Nanobody design against a Clostridium DUF4351 domain-containing protein

The starting design was a 115-residue nanobody that lay against a largely helical surface of its target, a DUF4351 domain-containing protein from Clostridium, using all three CDRs and part of its framework. All structures and effects on binding described here were computed, not measured.

Target sequence: MTDLGKSLIQEGIEKGKAEGIEEGKAELLIKQLMKKFKKVPNEYKEKIKTLPKETIELIAIDIFELNSVEELERYF

Starting nanobody: EVQLVESGGGLVQTGDSLRLSCAASGSTSGVKVTAWFRQAPGKQRELVARVRDTGSTKYADFAKVRFTISRDTAKQTVYLQMSSLRPEDTAVYYCAVPLRLGLYWGQGTQVTVSS

Predicted complex (target, then binder):
């Protein structure tokens, strides 16, 4: 693969990473919540997938201090 | 209903310090988390820091060293102390609280850091 080809591939990886980061953040958050709380209602999982980026970021940084899955309701 | 009013922004020089305030009023009993976000020109709004009603704080990586979030319970006010300011910190700074209808936002305060 040429050096130009490697550069174009890296540019495509960075673009795809940026577009996937928001979806990946929601999926990662759901996984972390399931690991922490064992049971997360499907309703909450679906709502998390629709939350704005800013809201997902705030929940994610706060996750270790959530005491129950019901605390997520303040974000919906 | 909660109202959030940011203040303390302004024009400062590189290296200066600035303290932003987020005053909450109205029905604040449900407020458990207060956060600062910022939005630089042409950029997406990004989380800076948050403080819980317990006093616990967390910061975005870029803010850990130079910014401090704190809370004055008696005044219903959350502060963002910013030090060693750089031109890249130029942004509108917003406070936000999560309530039952999602994030409730203030109107923002402009911080402009000149070189």
């Amino acid at each position: 693969m040429t050096d130009l080809g490697k550069s174009l591939i890296q540019e495509g990886i960075e673009k795809g990473k940026a577009e996937g980061i928001e979806e990946g953040k929601a999926e990662l958050l759901i996984k972390q919540l399931m690991k922490k709380f064992k049971k997360v209602p499907n309703e909450y999982k679906e709502k998390i997938k629709t939350l704005p980026k800013e809201t997902i970021e705030l929940i994610a940084i706060d996750i270790f201090e959530l005491n129950s899955v019901e605390e997520l309701e303040r974000y919906f | 209903e909660v109202q959030l009013v940011e203040s303390g922004g302004g024009l400062v020089q590189t290296g200066d310090s600035l303290r932003l305030s987020c005053a909450a009023s109205g029905s604040t009993s449900g407020v458990k988390v207060t956060a600062w976000f910022r939005q630089a020109p042409g950029k997406q709004r990004e989380l800076v820091a948050r403080v819980r009603d317990t006093g616990s704080t967390k910061y975005a990586d870029f803010a850990k060293v130079r910014f401090t979030i704190s809370r004055d319970t008696a005044k219903q006010t959350v502060y963002l102390q910013m030090s060693s300011l750089r031109p890249e910190d130029t942004a509108v700074y917003y406070c936000a609280v999560p309530l039952r209808l999602g994030l409730y936002w203030g109107q923002g305060t402009q911080v402009t850091v000149s070189s």

Numbering runs sequentially along each chain, with no antibody scheme. The nanobody's V33, A35, L47, R50 and P98 gathered around target L58, while its F37, L103 and W105 rested against target E54. In CDR2, R50 and R52 formed salt bridges with the target's acidic D62 and E65. Each step was compared with the current lead, initially this design.

The first step was L99→Q in CDR3, and the modelled interaction got stronger. Both side chains left the same backbone hydrogen bond to target R74 in place, so the local contacts did not explain the gain, although framework R45 acquired a salt bridge to target E54. This variant became the current lead.

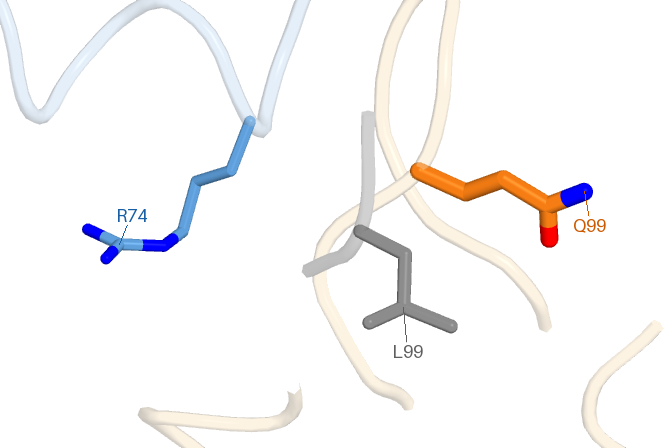
L99→Q beside target R74, with the old side chain in gray, the new one in orange and target residues in blue. Throughout, dashed lines are the polar contacts of just the one model drawn; the text goes by what most predictions agree on, which may be fewer bonds.

With L101→I and L103→P together, predicted affinity fell sharply. No reliable binding pose emerged. L101 had made backbone hydrogen bonds to target Y75 and F76, and L103 had leaned on target E54, T55 and Y75. Proline and isoleucine both restrict the backbone and may have distorted CDR3, but their effects could not be separated.

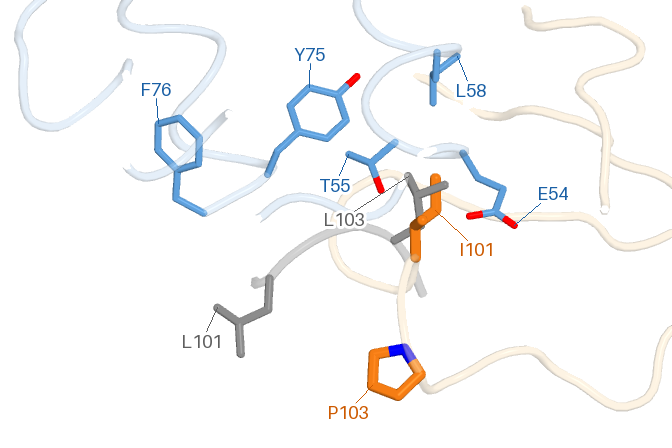
L101→I and L103→P, laid onto the earlier pose, near target E54, T55, L58, Y75 and F76.

Pairing R52→Y with P98→E made the modelled interaction much weaker. The nanobody's placement became uncertain. Tyrosine could not replace the salt bridges from R52 to target D62, E65 and E71, and glutamate put a charge where P98 had nestled against target R74 and Y75. Either could have been responsible.

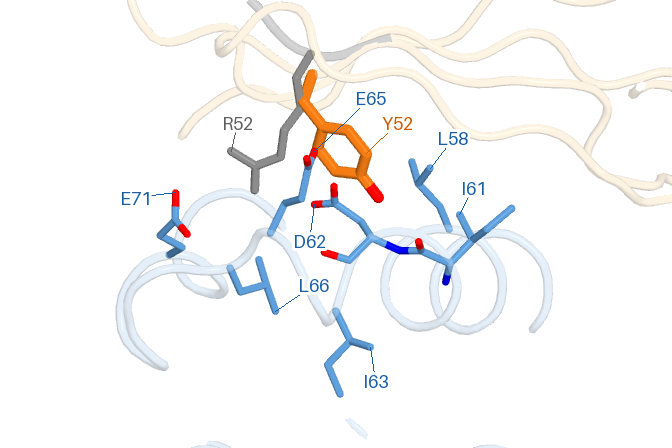
R52→Y, laid onto the earlier pose, near target residues including D62, E65 and E71.

R52→E alone brought a large fall in predicted affinity. The glutamate formed a salt bridge with target R74, which the arginine had sat uncomfortably near, but it gave up the bridges to the acidic residues and approached target D62. Repulsion from that acidic patch probably outweighed the new pairing.

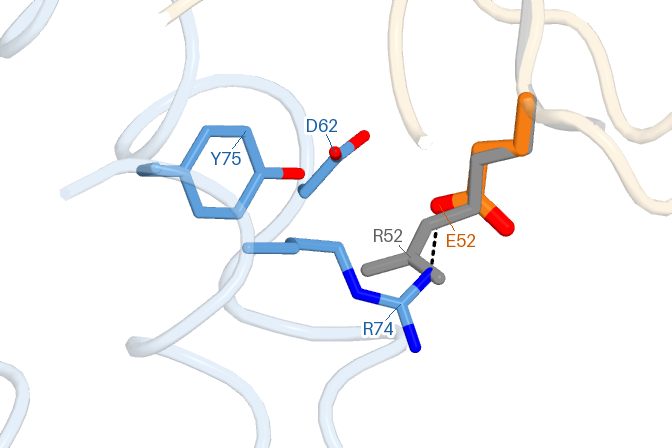
R52→E near target D62, R74 and Y75, with the old binder laid onto the new pose.

After V33→F and Y59→V, the modelled interaction was far weaker. No dependable pose was found. V33 in CDR1 had sat against target L58, where a phenyl ring may have been too bulky, whereas Y59 had only grazed target I61.

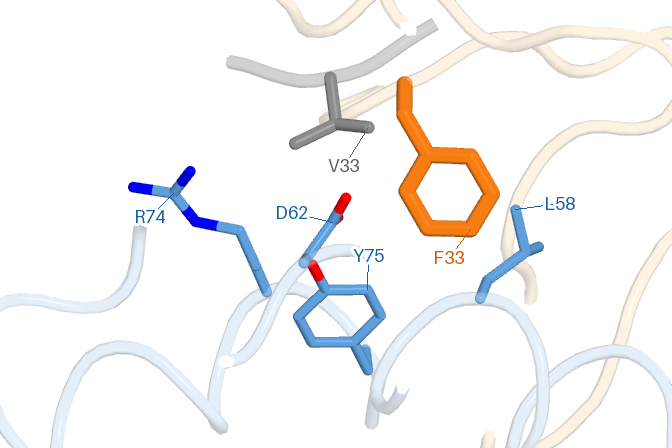
V33→F among target L58, D62, R74 and Y75.

Combining S56→N with Y59→V left predicted affinity about unchanged. Asparagine rested against target E65 in place of the serine's hydrogen bond, and position 59 still only brushed target I61. This apparent tolerance of V59 pointed to F33 as the likelier problem in the previous step. The current lead was kept.

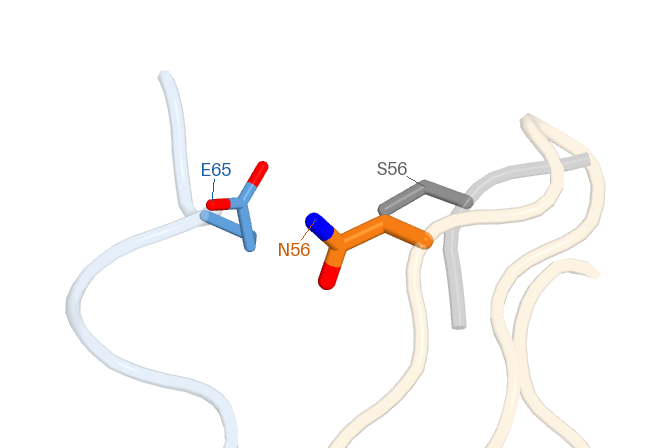
S56→N next to target E65.

Next came R52→I with K58→A, and predicted affinity rose. Isoleucine lost the arginine's salt bridges but packed against target R74, with no like charges left between them. Alanine kept the lysine's contact with target I61. Nanobody V33 also shifted from target L58 to R74 and Y75, and F37 reached target L58. Relief of repulsion and resettled packing may have helped, though neither swap could be credited alone. Both entered the current lead.

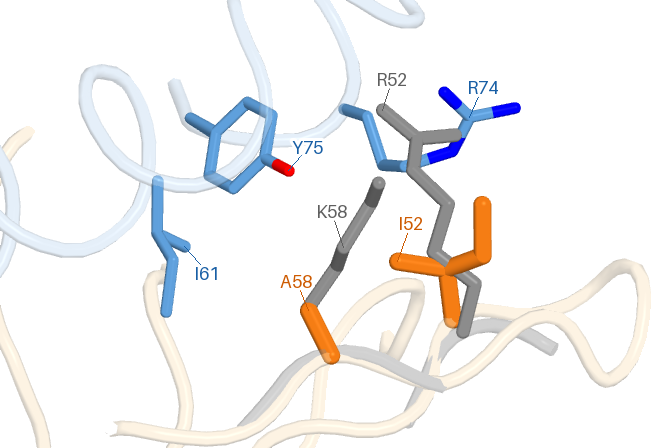
R52→I and K58→A near target I61, R74 and Y75, with the old binder laid onto the new pose.

The modelled interaction got weaker with I52→T and A58→T. T52 still touched target R74, and T58 added a hydrogen bond to target D62 while staying against I61. The contacts showed no clear loss, though burying polar hydroxyl groups may have cost more than the new bond returned.

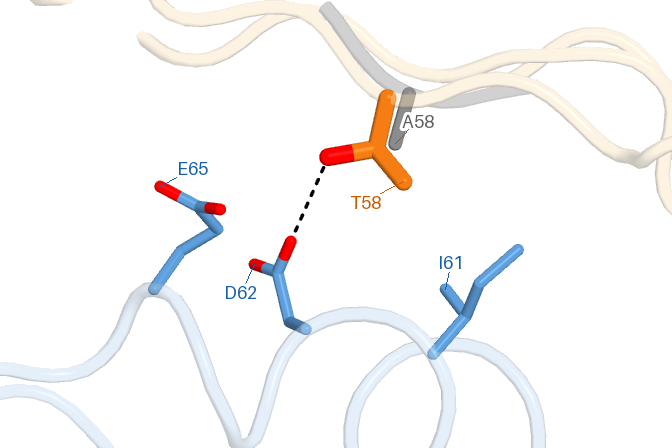
A58→T beside target I61, D62 and E65.

I52→V made little difference to predicted affinity. Valine packed against target R74 as isoleucine had, suggesting that a smaller nonpolar side chain sufficed. Nanobody R50 and S56 picked up polar contacts with target E65 to no evident benefit, and the current lead retained I52.

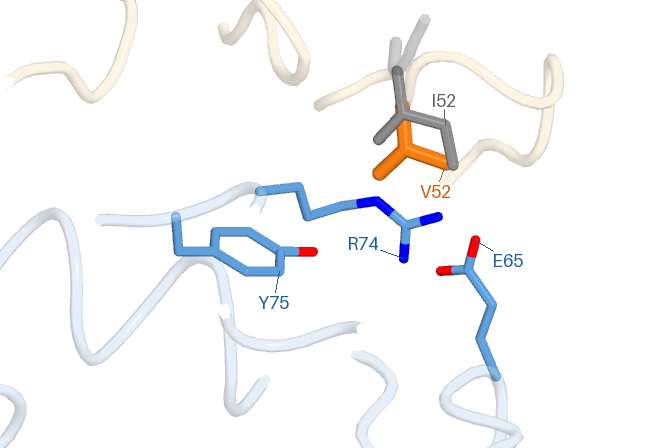
I52→V near target E65, R74 and Y75.

On its own, L101→I lowered predicted affinity. Leucine had lain against target K47, L51 and F76, with a backbone hydrogen bond to F76. Isoleucine lost these contacts and merely skimmed target T50, L51 and P52. Branching close to the backbone apparently suited this site poorly.

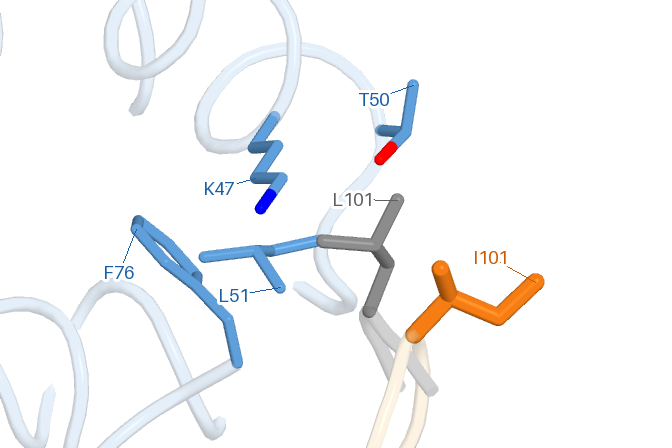
L101→I near target K47, T50, L51 and F76.

When K32→W was joined with Q99→M, the modelled interaction weakened. Tryptophan kept the lysine's contact with target R74 and added packing and a hydrogen bond with Y75, while position 99 stayed marginal to target F76. However, nanobody F37 and L47 came away from target L58, and V33 from target R74. The large ring may have gained its contacts at the expense of that packing, although it was not tested alone.

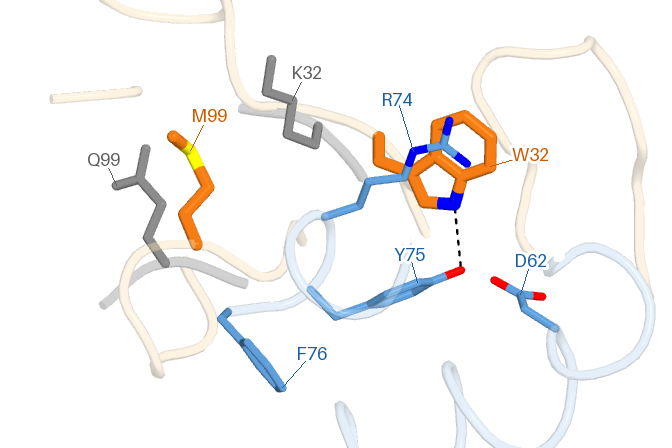
K32→W and Q99→M near target D62, R74, Y75 and F76.

Predicted affinity dropped steeply with L103→T. Leucine had packed against target P52 and E54, whereas the shorter, polar threonine hardly reached target P52 and T55. Nanobody L101 also lost hold of target K47 and L51, and P98 of target Y75, suggesting that L103 helped seat the rest of CDR3.

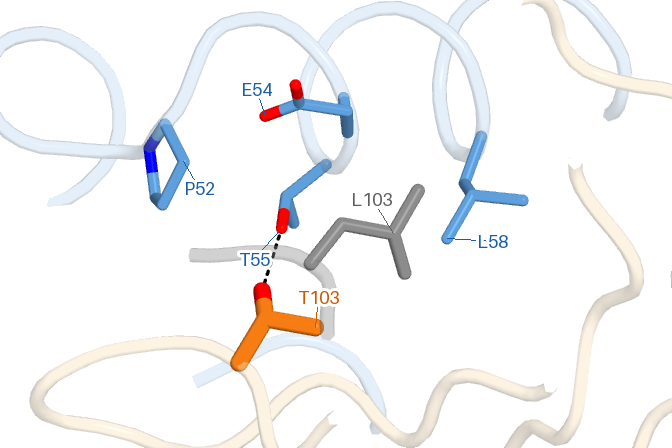
L103→T beside target P52, E54, T55 and L58.

The swaps V33→Y and T54→W left the modelled interaction much weaker. Tyrosine kept the valine's contacts with target R74 and Y75, reached L58 and hydrogen-bonded to D62. Tryptophan found no lasting partner where threonine had grazed target R74. Meanwhile, target R74 lost its salt bridge with nanobody D53 and its contact with K32. As with F33, a ring may have crowded the site, but W54 could also have disturbed CDR2.

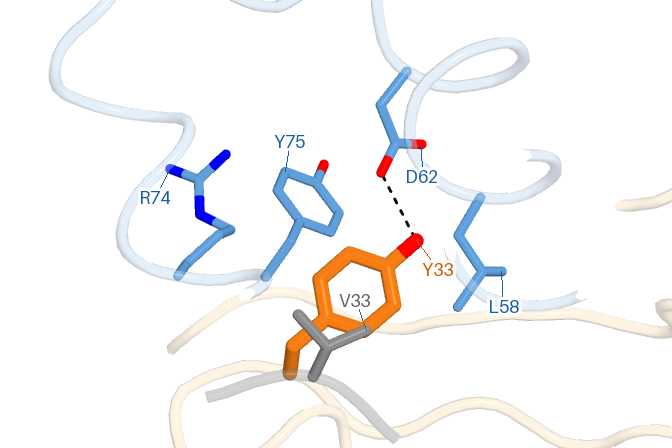
V33→Y among target L58, D62, R74 and Y75.

I52→L together with L101→R reduced predicted affinity. L52 stayed against target R74. R101 kept the backbone hydrogen bond to target F76, but lost the leucine's packing on L51 and F76 and brought a positive charge close to target K47. That made the arginine the more plausible cause, though unproven.

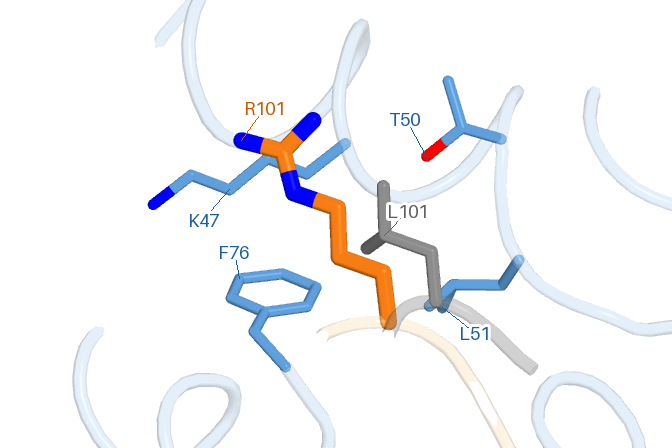
L101→R near target K47, T50, L51 and F76.

With P98→F, the modelled interaction became far weaker. The complex had no trustworthy pose. Proline had fitted against target Y75, and its compact, rigid ring may have shaped CDR3 in a way that neither phenylalanine nor the earlier glutamate could.

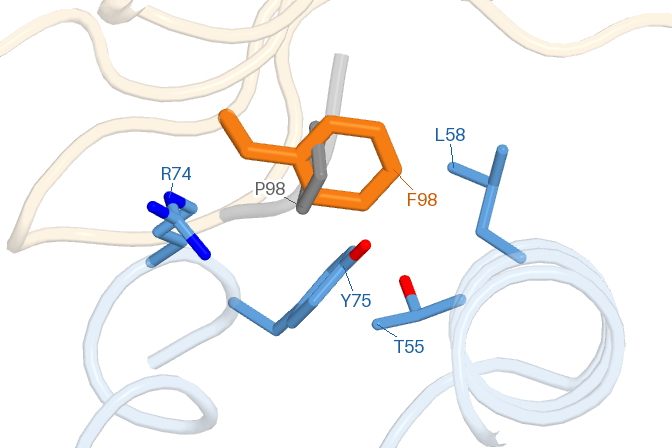
P98→F near target T55, L58, R74 and Y75.

R50→K and L101→M together raised predicted affinity. Lysine preserved the arginine's salt bridge to target D62 and its packing on L58, and added contact with I61 and hydrogen bonds to Y75 and the L58 backbone. Methionine reproduced the leucine's contacts with target K47, L51 and F76. The new contacts hinted at K50 as the source of the gain, but neither swap was tried alone. Both were carried forward.

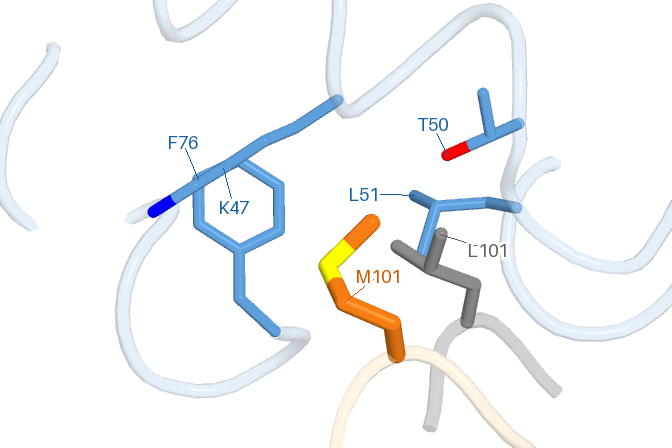
L101→M near target K47, T50, L51 and F76.

That variant was the best overall, carrying R50→K, R52→I, K58→A, L99→Q and L101→M. Its interface was confidently modelled, and its predicted affinity was far above that of the start.

Final nanobody: EVQLVESGGGLVQTGDSLRLSCAASGSTSGVKVTAWFRQAPGKQRELVAKVIDTGSTAYADFAKVRFTISRDTAKQTVYLQMSSLRPEDTAVYYCAVPQRMGLYWGQGTQVTVSS

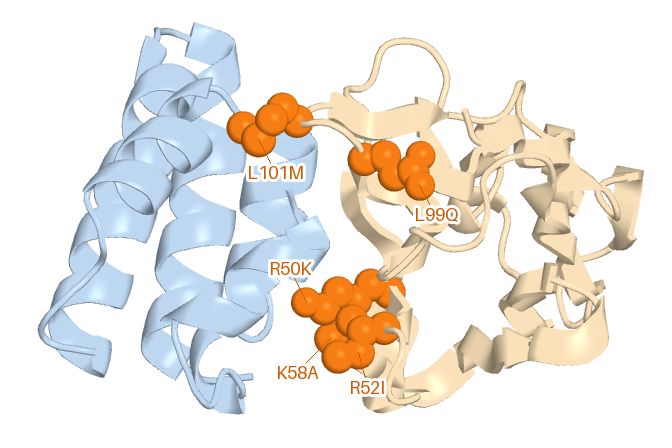
The final complex, with the target in pale blue, the nanobody in pale orange and side chains that differ from the start as orange spheres.

For this target, the predictions favored close nonpolar packing supported by well-placed charges. Nanobody A35, F37 and L47 covered target L58, while compact V33 and P98 met target Y75. In CDR2, the favored combination was lysine at 50 facing target D62, isoleucine or valine at 52 and aspartate at 53 against target R74, and alanine at 58 against target I61. In CDR3, it was leucine or methionine at 101, against target K47, L51 and F76 with the backbone hydrogen bond intact, and leucine at 103 beside target E54.

The predictions disfavored glutamate at nanobody position 52, phenylalanine at 98, isoleucine at 101 and threonine at 103. Less certainly, since they came with other swaps, they also disfavored aromatic rings at 32 and 33 and arginine at 101. Added contacts were a poor guide when existing packing was lost in exchange.